Q: What surface of the target does this antibody Fv cover? The target is an ArsR family transcriptional regulator from Burkholderiales.

Target sequence: MDKVFEALASTPRRKILAYLSETELSAGDIATRFDMTKPSLSKHLKILETAGLVKAEKRGQFVFYSLQRDSLANTLTSFVQQVCPVSTKLRKESKAIASKRS

Starting design: VH: EVQLVESGGGLVKPGGSLRLSCAASGFTLGDYHMHWVRQTPEKRLEWVATISPSGKKIYFPDSVKGRFTISRDNAKNSLYLQMNSLRAEDTAVYYCAREGYDDDNEEWALMGVWGQGTTVTVSS VL: DIVMTQTPLSLSVTPGQPASISCKSSQRLVDSEGFTYLNWYLQKPGQSPQLLIYYVSNRFSGVPDRFSGSGSGTDFTLKISRVEAEDVGVYYCMQHRVHPITFGGGTKVEIK

Here is the predicted structure of the unmutated complex.
Amino acid sequence: MDKVFEALASTPRRKILAYLSETELSAGDIATRFDMTKPSLSKHLKILETAGLVKAEKRGQFVFYSLQRDSLANTLTSFVQQVCPVSTKLRKESKAIASKRS
Amino acid sequence: EVQLVESGGGLVKPGGSLRLSCAASGFTLGDYHMHWVRQTPEKRLEWVATISPSGKKIYFPDSVKGRFTISRDNAKNSLYLQMNSLRAEDTAVYYCAREGYDDDNEEWALMGVWGQGTTVTVSS
Amino acid sequence: DIVMTQTPLSLSVTPGQPASISCKSSQRLVDSEGFTYLNWYLQKPGQSPQLLIYYVSNRFSGVPDRFSGSGSGTDFTLKISRVEAEDVGVYYCMQHRVHPITFGGGTKVEIK
Repeated sequence: MDKVFEALASTPRRKILAYLSETELSAGDIATRFDMTKPSLSKHLKILETAGLVKAEKRGQFVFYSLQRDSLANTLTSFVQQVCPVSTKLRKESKAIASKRS
Repeated sequence: EVQLVESGGGLVKPGGSLRLSCAASGFTLGDYHMHWVRQTPEKRLEWVATISPSGKKIYFPDSVKGRFTISRDNAKNSLYLQMNSLRAEDTAVYYCAREGYDDDNEEWALMGVWGQGTTVTVSS
Repeated sequence: DIVMTQTPLSLSVTPGQPASISCKSSQRLVDSEGFTYLNWYLQKPGQSPQLLIYYVSNRFSGVPDRFSGSGSGTDFTLKISRVEAEDVGVYYCMQHRVHPITFGGGTKVEIK
């Protein structure tokens, strides 16, 4: 629980969670969207993964990230995102990407 | 194979200008932060510039700010450094550098891939 | 600006013996999330710099395990457990916690 709150206390990490809200994304896709260095993104993704908020799946040369949906941590994350105006745009973008893939 | 090749170095007089290029192959330049680092004749390493993938985040140390411009052409897979108002202390070997991926630790590191360098000499 | 101070300026080492290089920063290199932004680079004669160690202690891919990094706060060390002829060159520490990114002055390692 303390790790979940620490993970959510970061604006970059809340943006990443919102961007993953409707579809999985590669680390490269996330880095590009936020104009973020690969090391900085890797740091944030590890913090999110350790807190149980995301999971990683290696597919060939790419690593894909998705939300951990079935936990209390995910429930708290969803609530925070619903009341946080910064995540609304990123959730819409995530949904648009998901629609193109389906 | 990932490769960076710098070009455009040469001899230039103080106050002059020079444009360096860095050609990338084996990867998509547009996915990465790119850097310029120079090495003086005394073998000191100095960071010179950073540009984000979008080109919207650009950083310089005070020593070159206002004199140097960094740009990228992602369609040509190339990075550029425009150097104006050159001074003797700008004499160096100029490297471009990319983020490096560590297969063993599955981690990224800053400036893990370097080019071969191009030499700039600023002299009367 | 964060000043990076390396000692010694040069080392002459008998092959097979250990070597140790110190790097001190003028400010702490750890952030609020516990990440410490200290890298080590080697420049062999006639070559470009190459990454050896990142985040204080992570060996980059392909770097032999005789290289190890340690340290915290403002004090960092690179160790070579048994120096080989191919380890000759200049070693640099680098911080990237804050801009400007800064390098140490270098430590030249030679075989005697």

A: It covers a loop, the helices on either side, and the edges of another helix and a strand. Every structure and effect described here is computed rather than measured, resting on a model's assessment of the interface. Binder residues carry HC or LC for heavy or light chain, and unprefixed residues are the target's. Numbering runs sequentially along each chain.

Q: What happens with HC A109Y?

A: This CDR-H3 alanine only grazes P39. The variant ranks lower than the start, which remains the incumbent, the best design so far. Tyrosine makes no more of P39, so it probably adds bulk without useful packing.

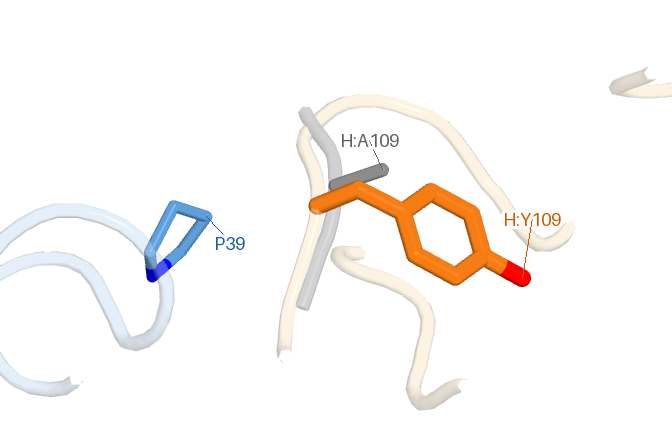
HC A109Y is shown beside P39, with the old side chain gray, the new one orange and the target blue. Only one of the repeated predictions is pictured each time, with dashes for its possible hydrogen bonds; the text counts only contacts that most of the models share.

Q: And HC P53I?

A: The proline, in CDR-H2, has only a glancing contact with D35. The modelled interface improves, making this the incumbent. Isoleucine rests against A31 and T32 on a target helix, and its backbone hydrogen-bonds to D35. These gains seem to outweigh a lost bond from HC K57 to the D35 backbone.

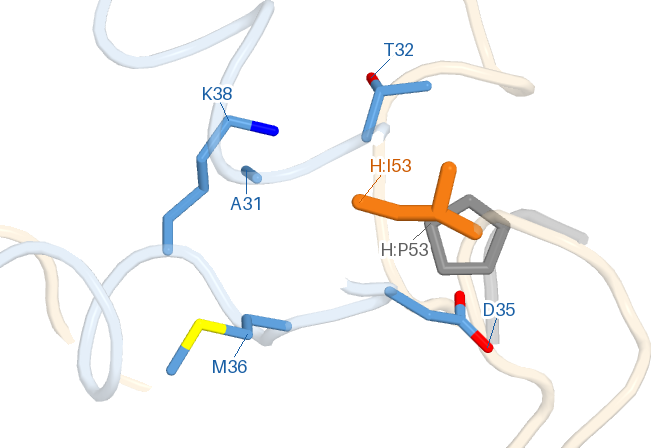
HC P53I appears with A31, T32 and D35.

Q: How about HC S54T + HC D103P + HC L110E + LC V56E?

A: HC S54 hydrogen-bonds to D35 through backbone and side chain, HC L110 brushes P39, and the other two lack steady target contacts. The combination ranks higher, and all four mutations carry forward. Threonine keeps both bonds and adds packing against D35, while the other three gain no contacts. Elsewhere, HC E99 forms a salt bridge with K38 and LC Y55 bonds to the P39 backbone. Those additions may explain the gain, but no single mutation can take the credit.

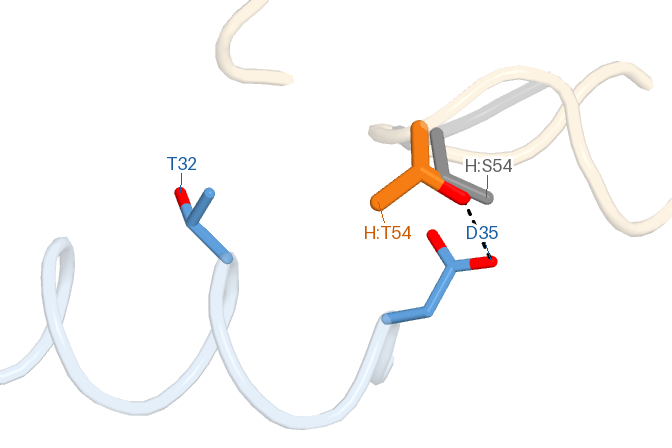
HC S54T is shown with T32 and D35.

Q: What does LC E33Q do?

A: This CDR-L1 glutamate forms salt bridges with R13 and K43 and lies against I47. The variant is predicted to bind more weakly. Glutamine retains the packing but neither bridge, which suggests that the charge matters.

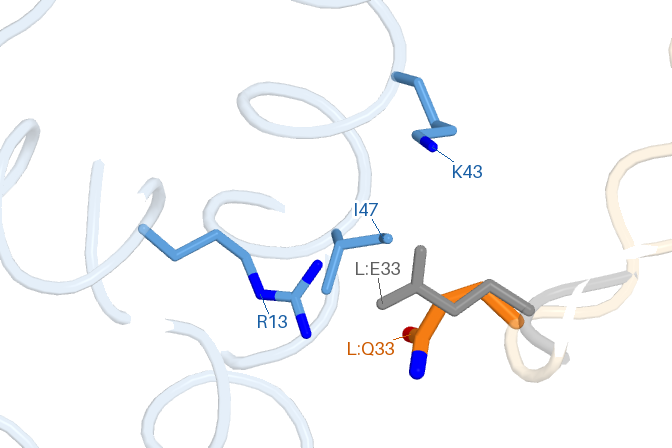
LC E33Q is drawn with R13, K43 and I47.

Q: What about HC E106G?

A: The glutamate, in CDR-H3, pairs with K58 on a target strand. The ranking hardly moves, so the incumbent stays. Glycine loses that contact, and a backbone bond from HC W108 to S42 replaces the bond from HC E107. The bridge appears dispensable.

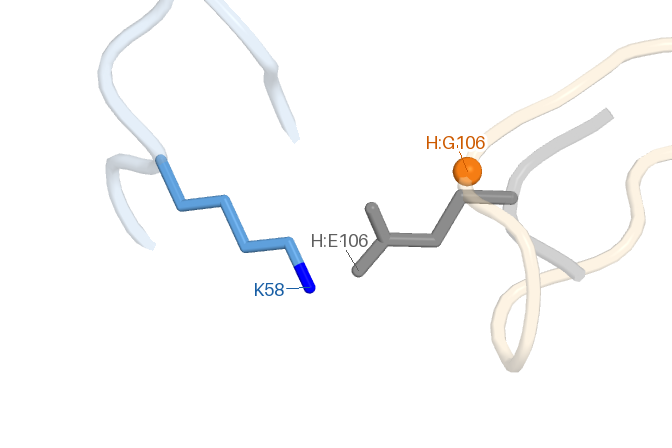
HC E106G appears beside K58.

Q: And HC E106Y?

A: The same K58 bridge is at stake. This variant ranks about level with the incumbent and is not kept. Tyrosine lies against K58 and V63, perhaps offsetting the loss of the bridge and of the bond between HC E107 and S42.

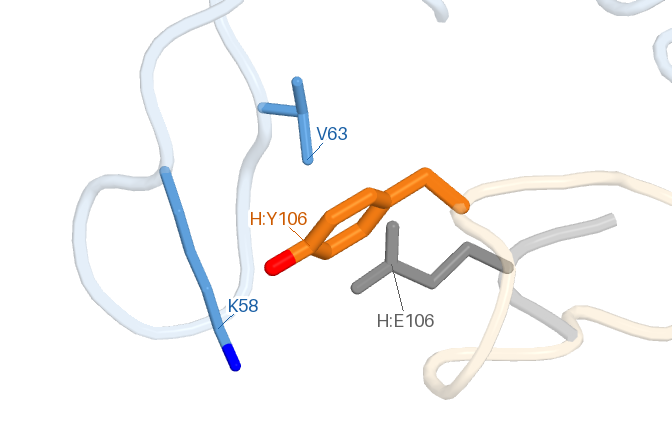
HC E106Y is shown with K58 and V63.

Q: How does HC E99D fare?

A: This CDR-H3 glutamate nestles against T37, K38 and P39, engaging both the backbone and the charge of K38. The modelled interface deteriorates sharply, and the binder cannot be placed reliably. Aspartate keeps the charge but is one carbon shorter, so it plausibly cannot reach both parts of K38.

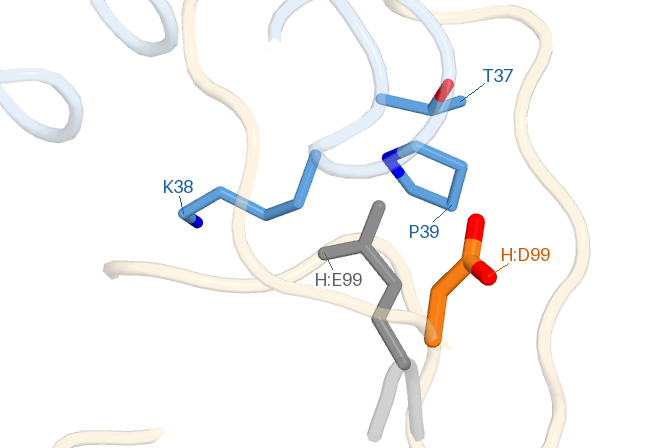
HC E99D is laid onto the earlier design's pose beside T37, K38 and P39.

Q: What follows from LC E33K?

A: The glutamate bridges R13 and K43 and touches I47. The mutation is computed to be strongly unfavorable, leaving no trustworthy binding geometry. Repulsion between the new lysine and those two positive side chains is a likely cause.

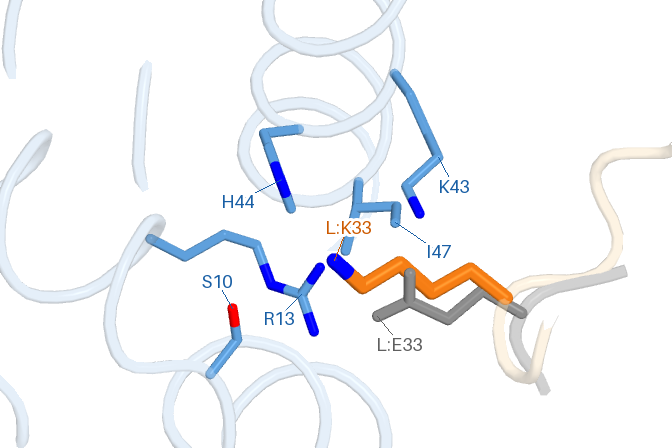
LC E33K is overlaid on the earlier design's pose near R13, K43 and I47.

Q: What about HC Y32H + HC I53K + HC E106G + LC E33D?

A: HC Y32 skims K38, HC I53 contacts A31, T32 and D35, HC E106 pairs with K58, and LC E33 engages R13, K43 and I47. The variant ranks far lower, and its placement is too uncertain to read contacts from. HC E106G is neutral alone, so suspicion falls on the other three, though this variant cannot separate them.

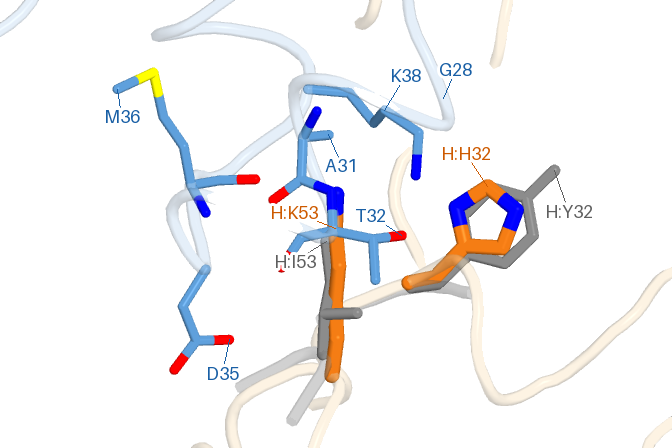
HC I53K and HC Y32H are laid onto the earlier design's pose near A31, T32, D35 and K38.

Q: And HC E106D?

A: Again the original residue pairs with K58. Predicted binding is essentially unchanged, and the incumbent stands. Aspartate gives up the bridge and only brushes S42 and K46. With three dissimilar replacements tolerated, this position seems to contribute little.

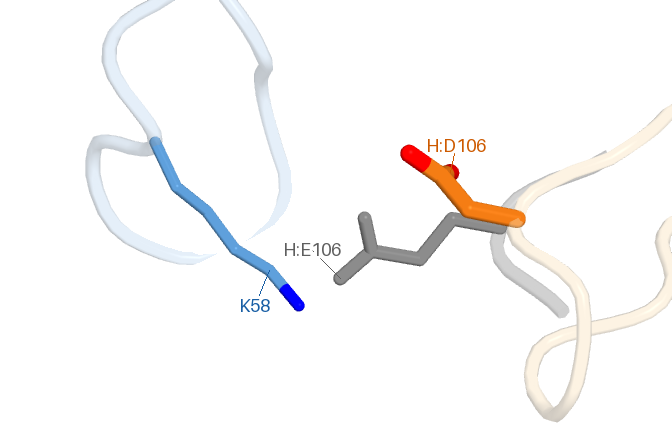
HC E106D is drawn with K58.

Q: What is the effect of HC Y32S?

A: In the incumbent, this CDR-H1 tyrosine makes only light contact with K38. The modelled interface deteriorates. Serine has no lasting target contact, and K38 switches its salt bridge from HC E99 to HC D31. The ring may help hold K38 toward HC E99.

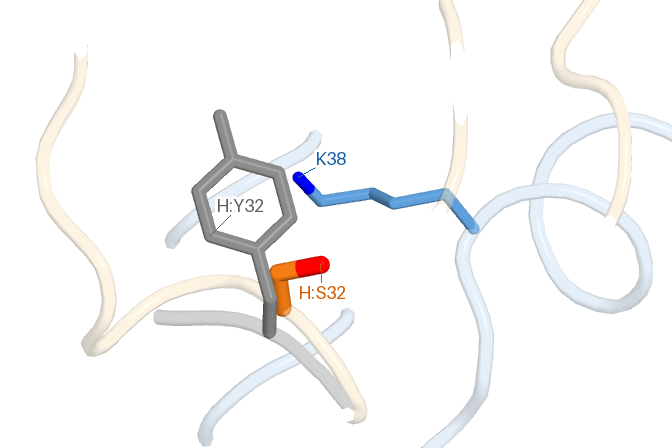
HC Y32S appears beside K38.

Q: How about HC E99Q?

A: The glutamate lies along T37, K38 and P39, with a hydrogen bond and a salt bridge to K38. The variant is predicted to bind much more weakly. Glutamine keeps only the P39 packing, and the links from HC E106 to K58 and LC Y55 to P39 also vanish. Taken with the aspartate result, this suggests that the site needs both length and charge.

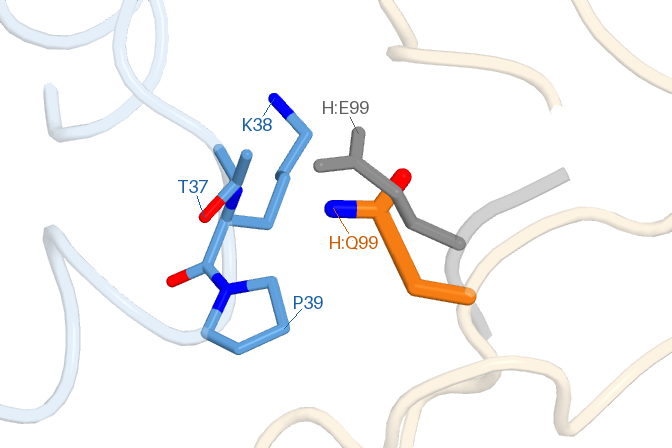
HC E99Q is shown with T37, K38 and P39.

Q: And HC E110R?

A: This CDR-H3 glutamate just reaches P39. The mutation is computed to be unfavorable. Arginine merely grazes T37 and P39, while HC E99 loses its K38 bridge and LC Y55 its P39 bond. A long, positive side chain here probably disturbs those contacts indirectly.

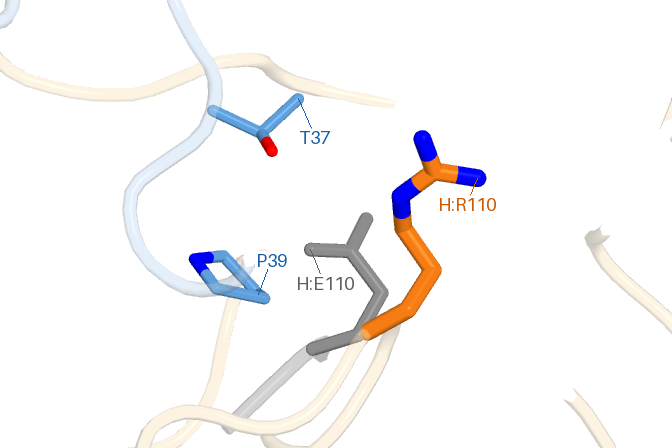
HC E110R is drawn with T37 and P39.

Q: What does LC E33D do alone?

A: The glutamate spans R13 and K43 while resting on I47. The variant ranks far lower. Aspartate packs and pairs with K43 but loses R13 and I47, and the bridges from LC D31 to K43 and HC E99 to K38 disappear. Since glutamine costs less, reach seems to matter at least as much as keeping the charge.

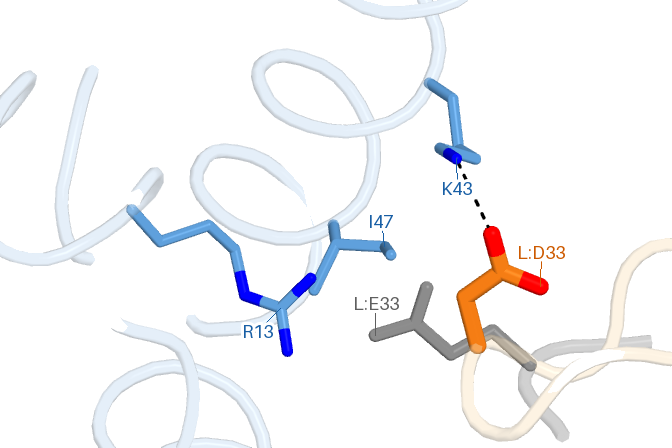
LC E33D appears with R13, K43 and I47.

Q: What happens with HC D102N?

A: This CDR-H3 aspartate has no persistent contact with the target. The variant is predicted to bind more tightly and becomes the incumbent. Asparagine makes no steady contact either, but HC E106 now touches V63, and the HC W108 backbone takes over from HC E107 in bonding to S42. The loop may settle differently, though the contacts do not clearly explain the gain.

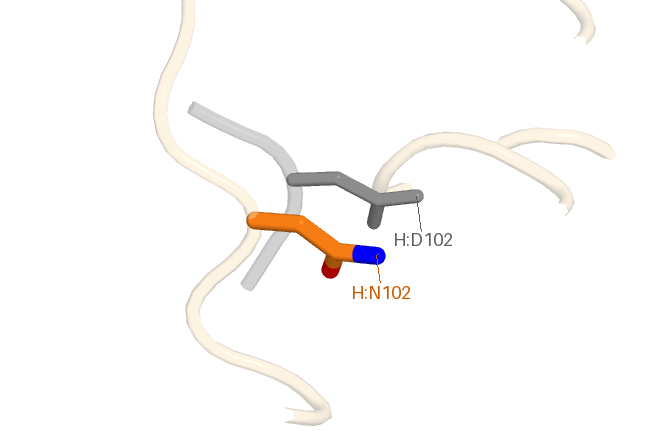
HC D102N is shown with no target residue near enough to draw.

Q: And HC Y32G + HC H33W + HC I53P + LC E33D?

A: HC Y32 now leans on K38, HC H33 on M36 and T37, and HC I53 on A31 and T32, while LC E33 holds R13, K43 and I47. The modelled interface deteriorates severely, and no dependable pose emerges. LC E33D is harmful alone and proline reverses an earlier gain, so both probably contribute. The effects of the other two remain unresolved.

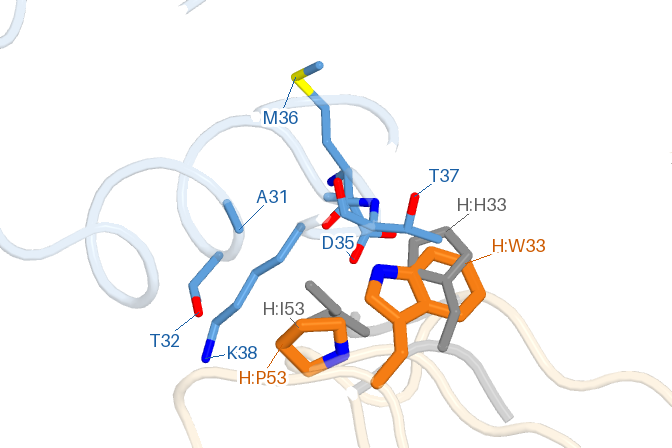
HC H33W and HC I53P are drawn with A31, T32, D35, M36 and T37.

Q: What about HC I53R?

A: Isoleucine covers A31 and T32 and bonds to D35 through its backbone. The mutation is computed to be highly unfavorable. Arginine preserves those contacts and even adds a hydrogen bond to T32, but it brings positive charge close to K38, which loses its bond to the HC D31 backbone and its bridge to HC E99. Repulsion probably unsettles that lysine.

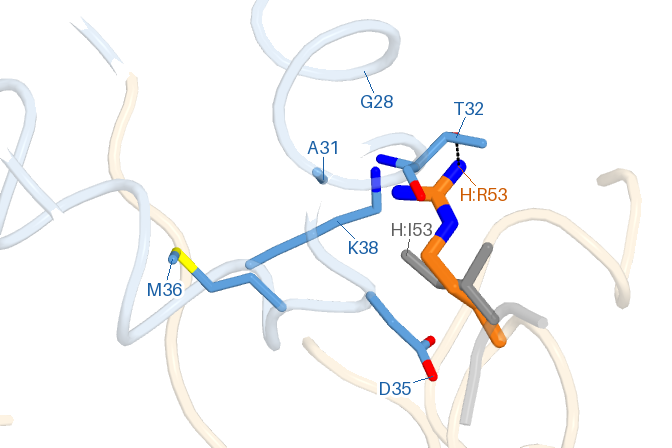
HC I53R appears with A31, T32, D35 and K38.

Q: Which design is best overall?

A: It carries HC P53I + HC S54T + HC D102N + HC D103P + HC L110E + LC V56E. It ranks far higher than the start, with a confidently predicted interface.

Final design: VH: EVQLVESGGGLVKPGGSLRLSCAASGFTLGDYHMHWVRQTPEKRLEWVATISITGKKIYFPDSVKGRFTISRDNAKNSLYLQMNSLRAEDTAVYYCAREGYNPDNEEWAEMGVWGQGTTVTVSS VL: DIVMTQTPLSLSVTPGQPASISCKSSQRLVDSEGFTYLNWYLQKPGQSPQLLIYYESNRFSGVPDRFSGSGSGTDFTLKISRVEAEDVGVYYCMQHRVHPITFGGGTKVEIK

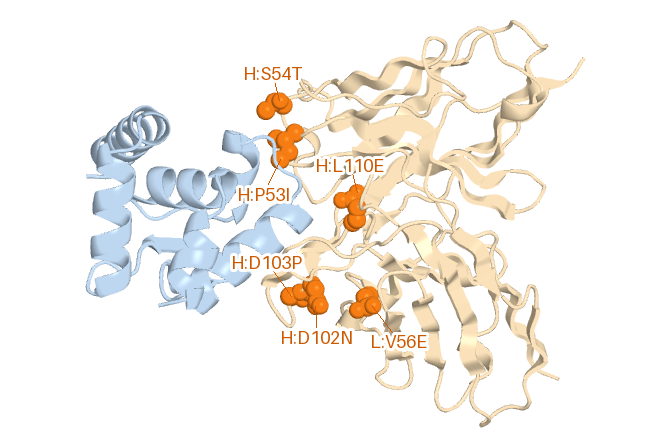
The final complex shows the target in pale blue, the binder in pale orange and the side chains that differ from the start as orange spheres.

Q: What does this target want from a binder?

A: The predictions favor two glutamates, each with its full length and charge: HC E99 at K38, and LC E33 across R13, K43 and I47. They prefer isoleucine at HC 53, against A31 and T32, and the ring of HC Y32 beside K38. The best model also has HC S52 and HC T54 bonding to D35, HC W108 against K38 and P39, and LC D31, LC F35 and LC Y37 around K43, though none of these is tested alone. HC 106 tolerates varied side chains.

The predictions disfavor shortening or neutralizing either key glutamate, tyrosine at HC 109, and positive charge at HC 53, HC 110 or LC 33. A new contact seems worth little if it disrupts the interactions around K38 or K43.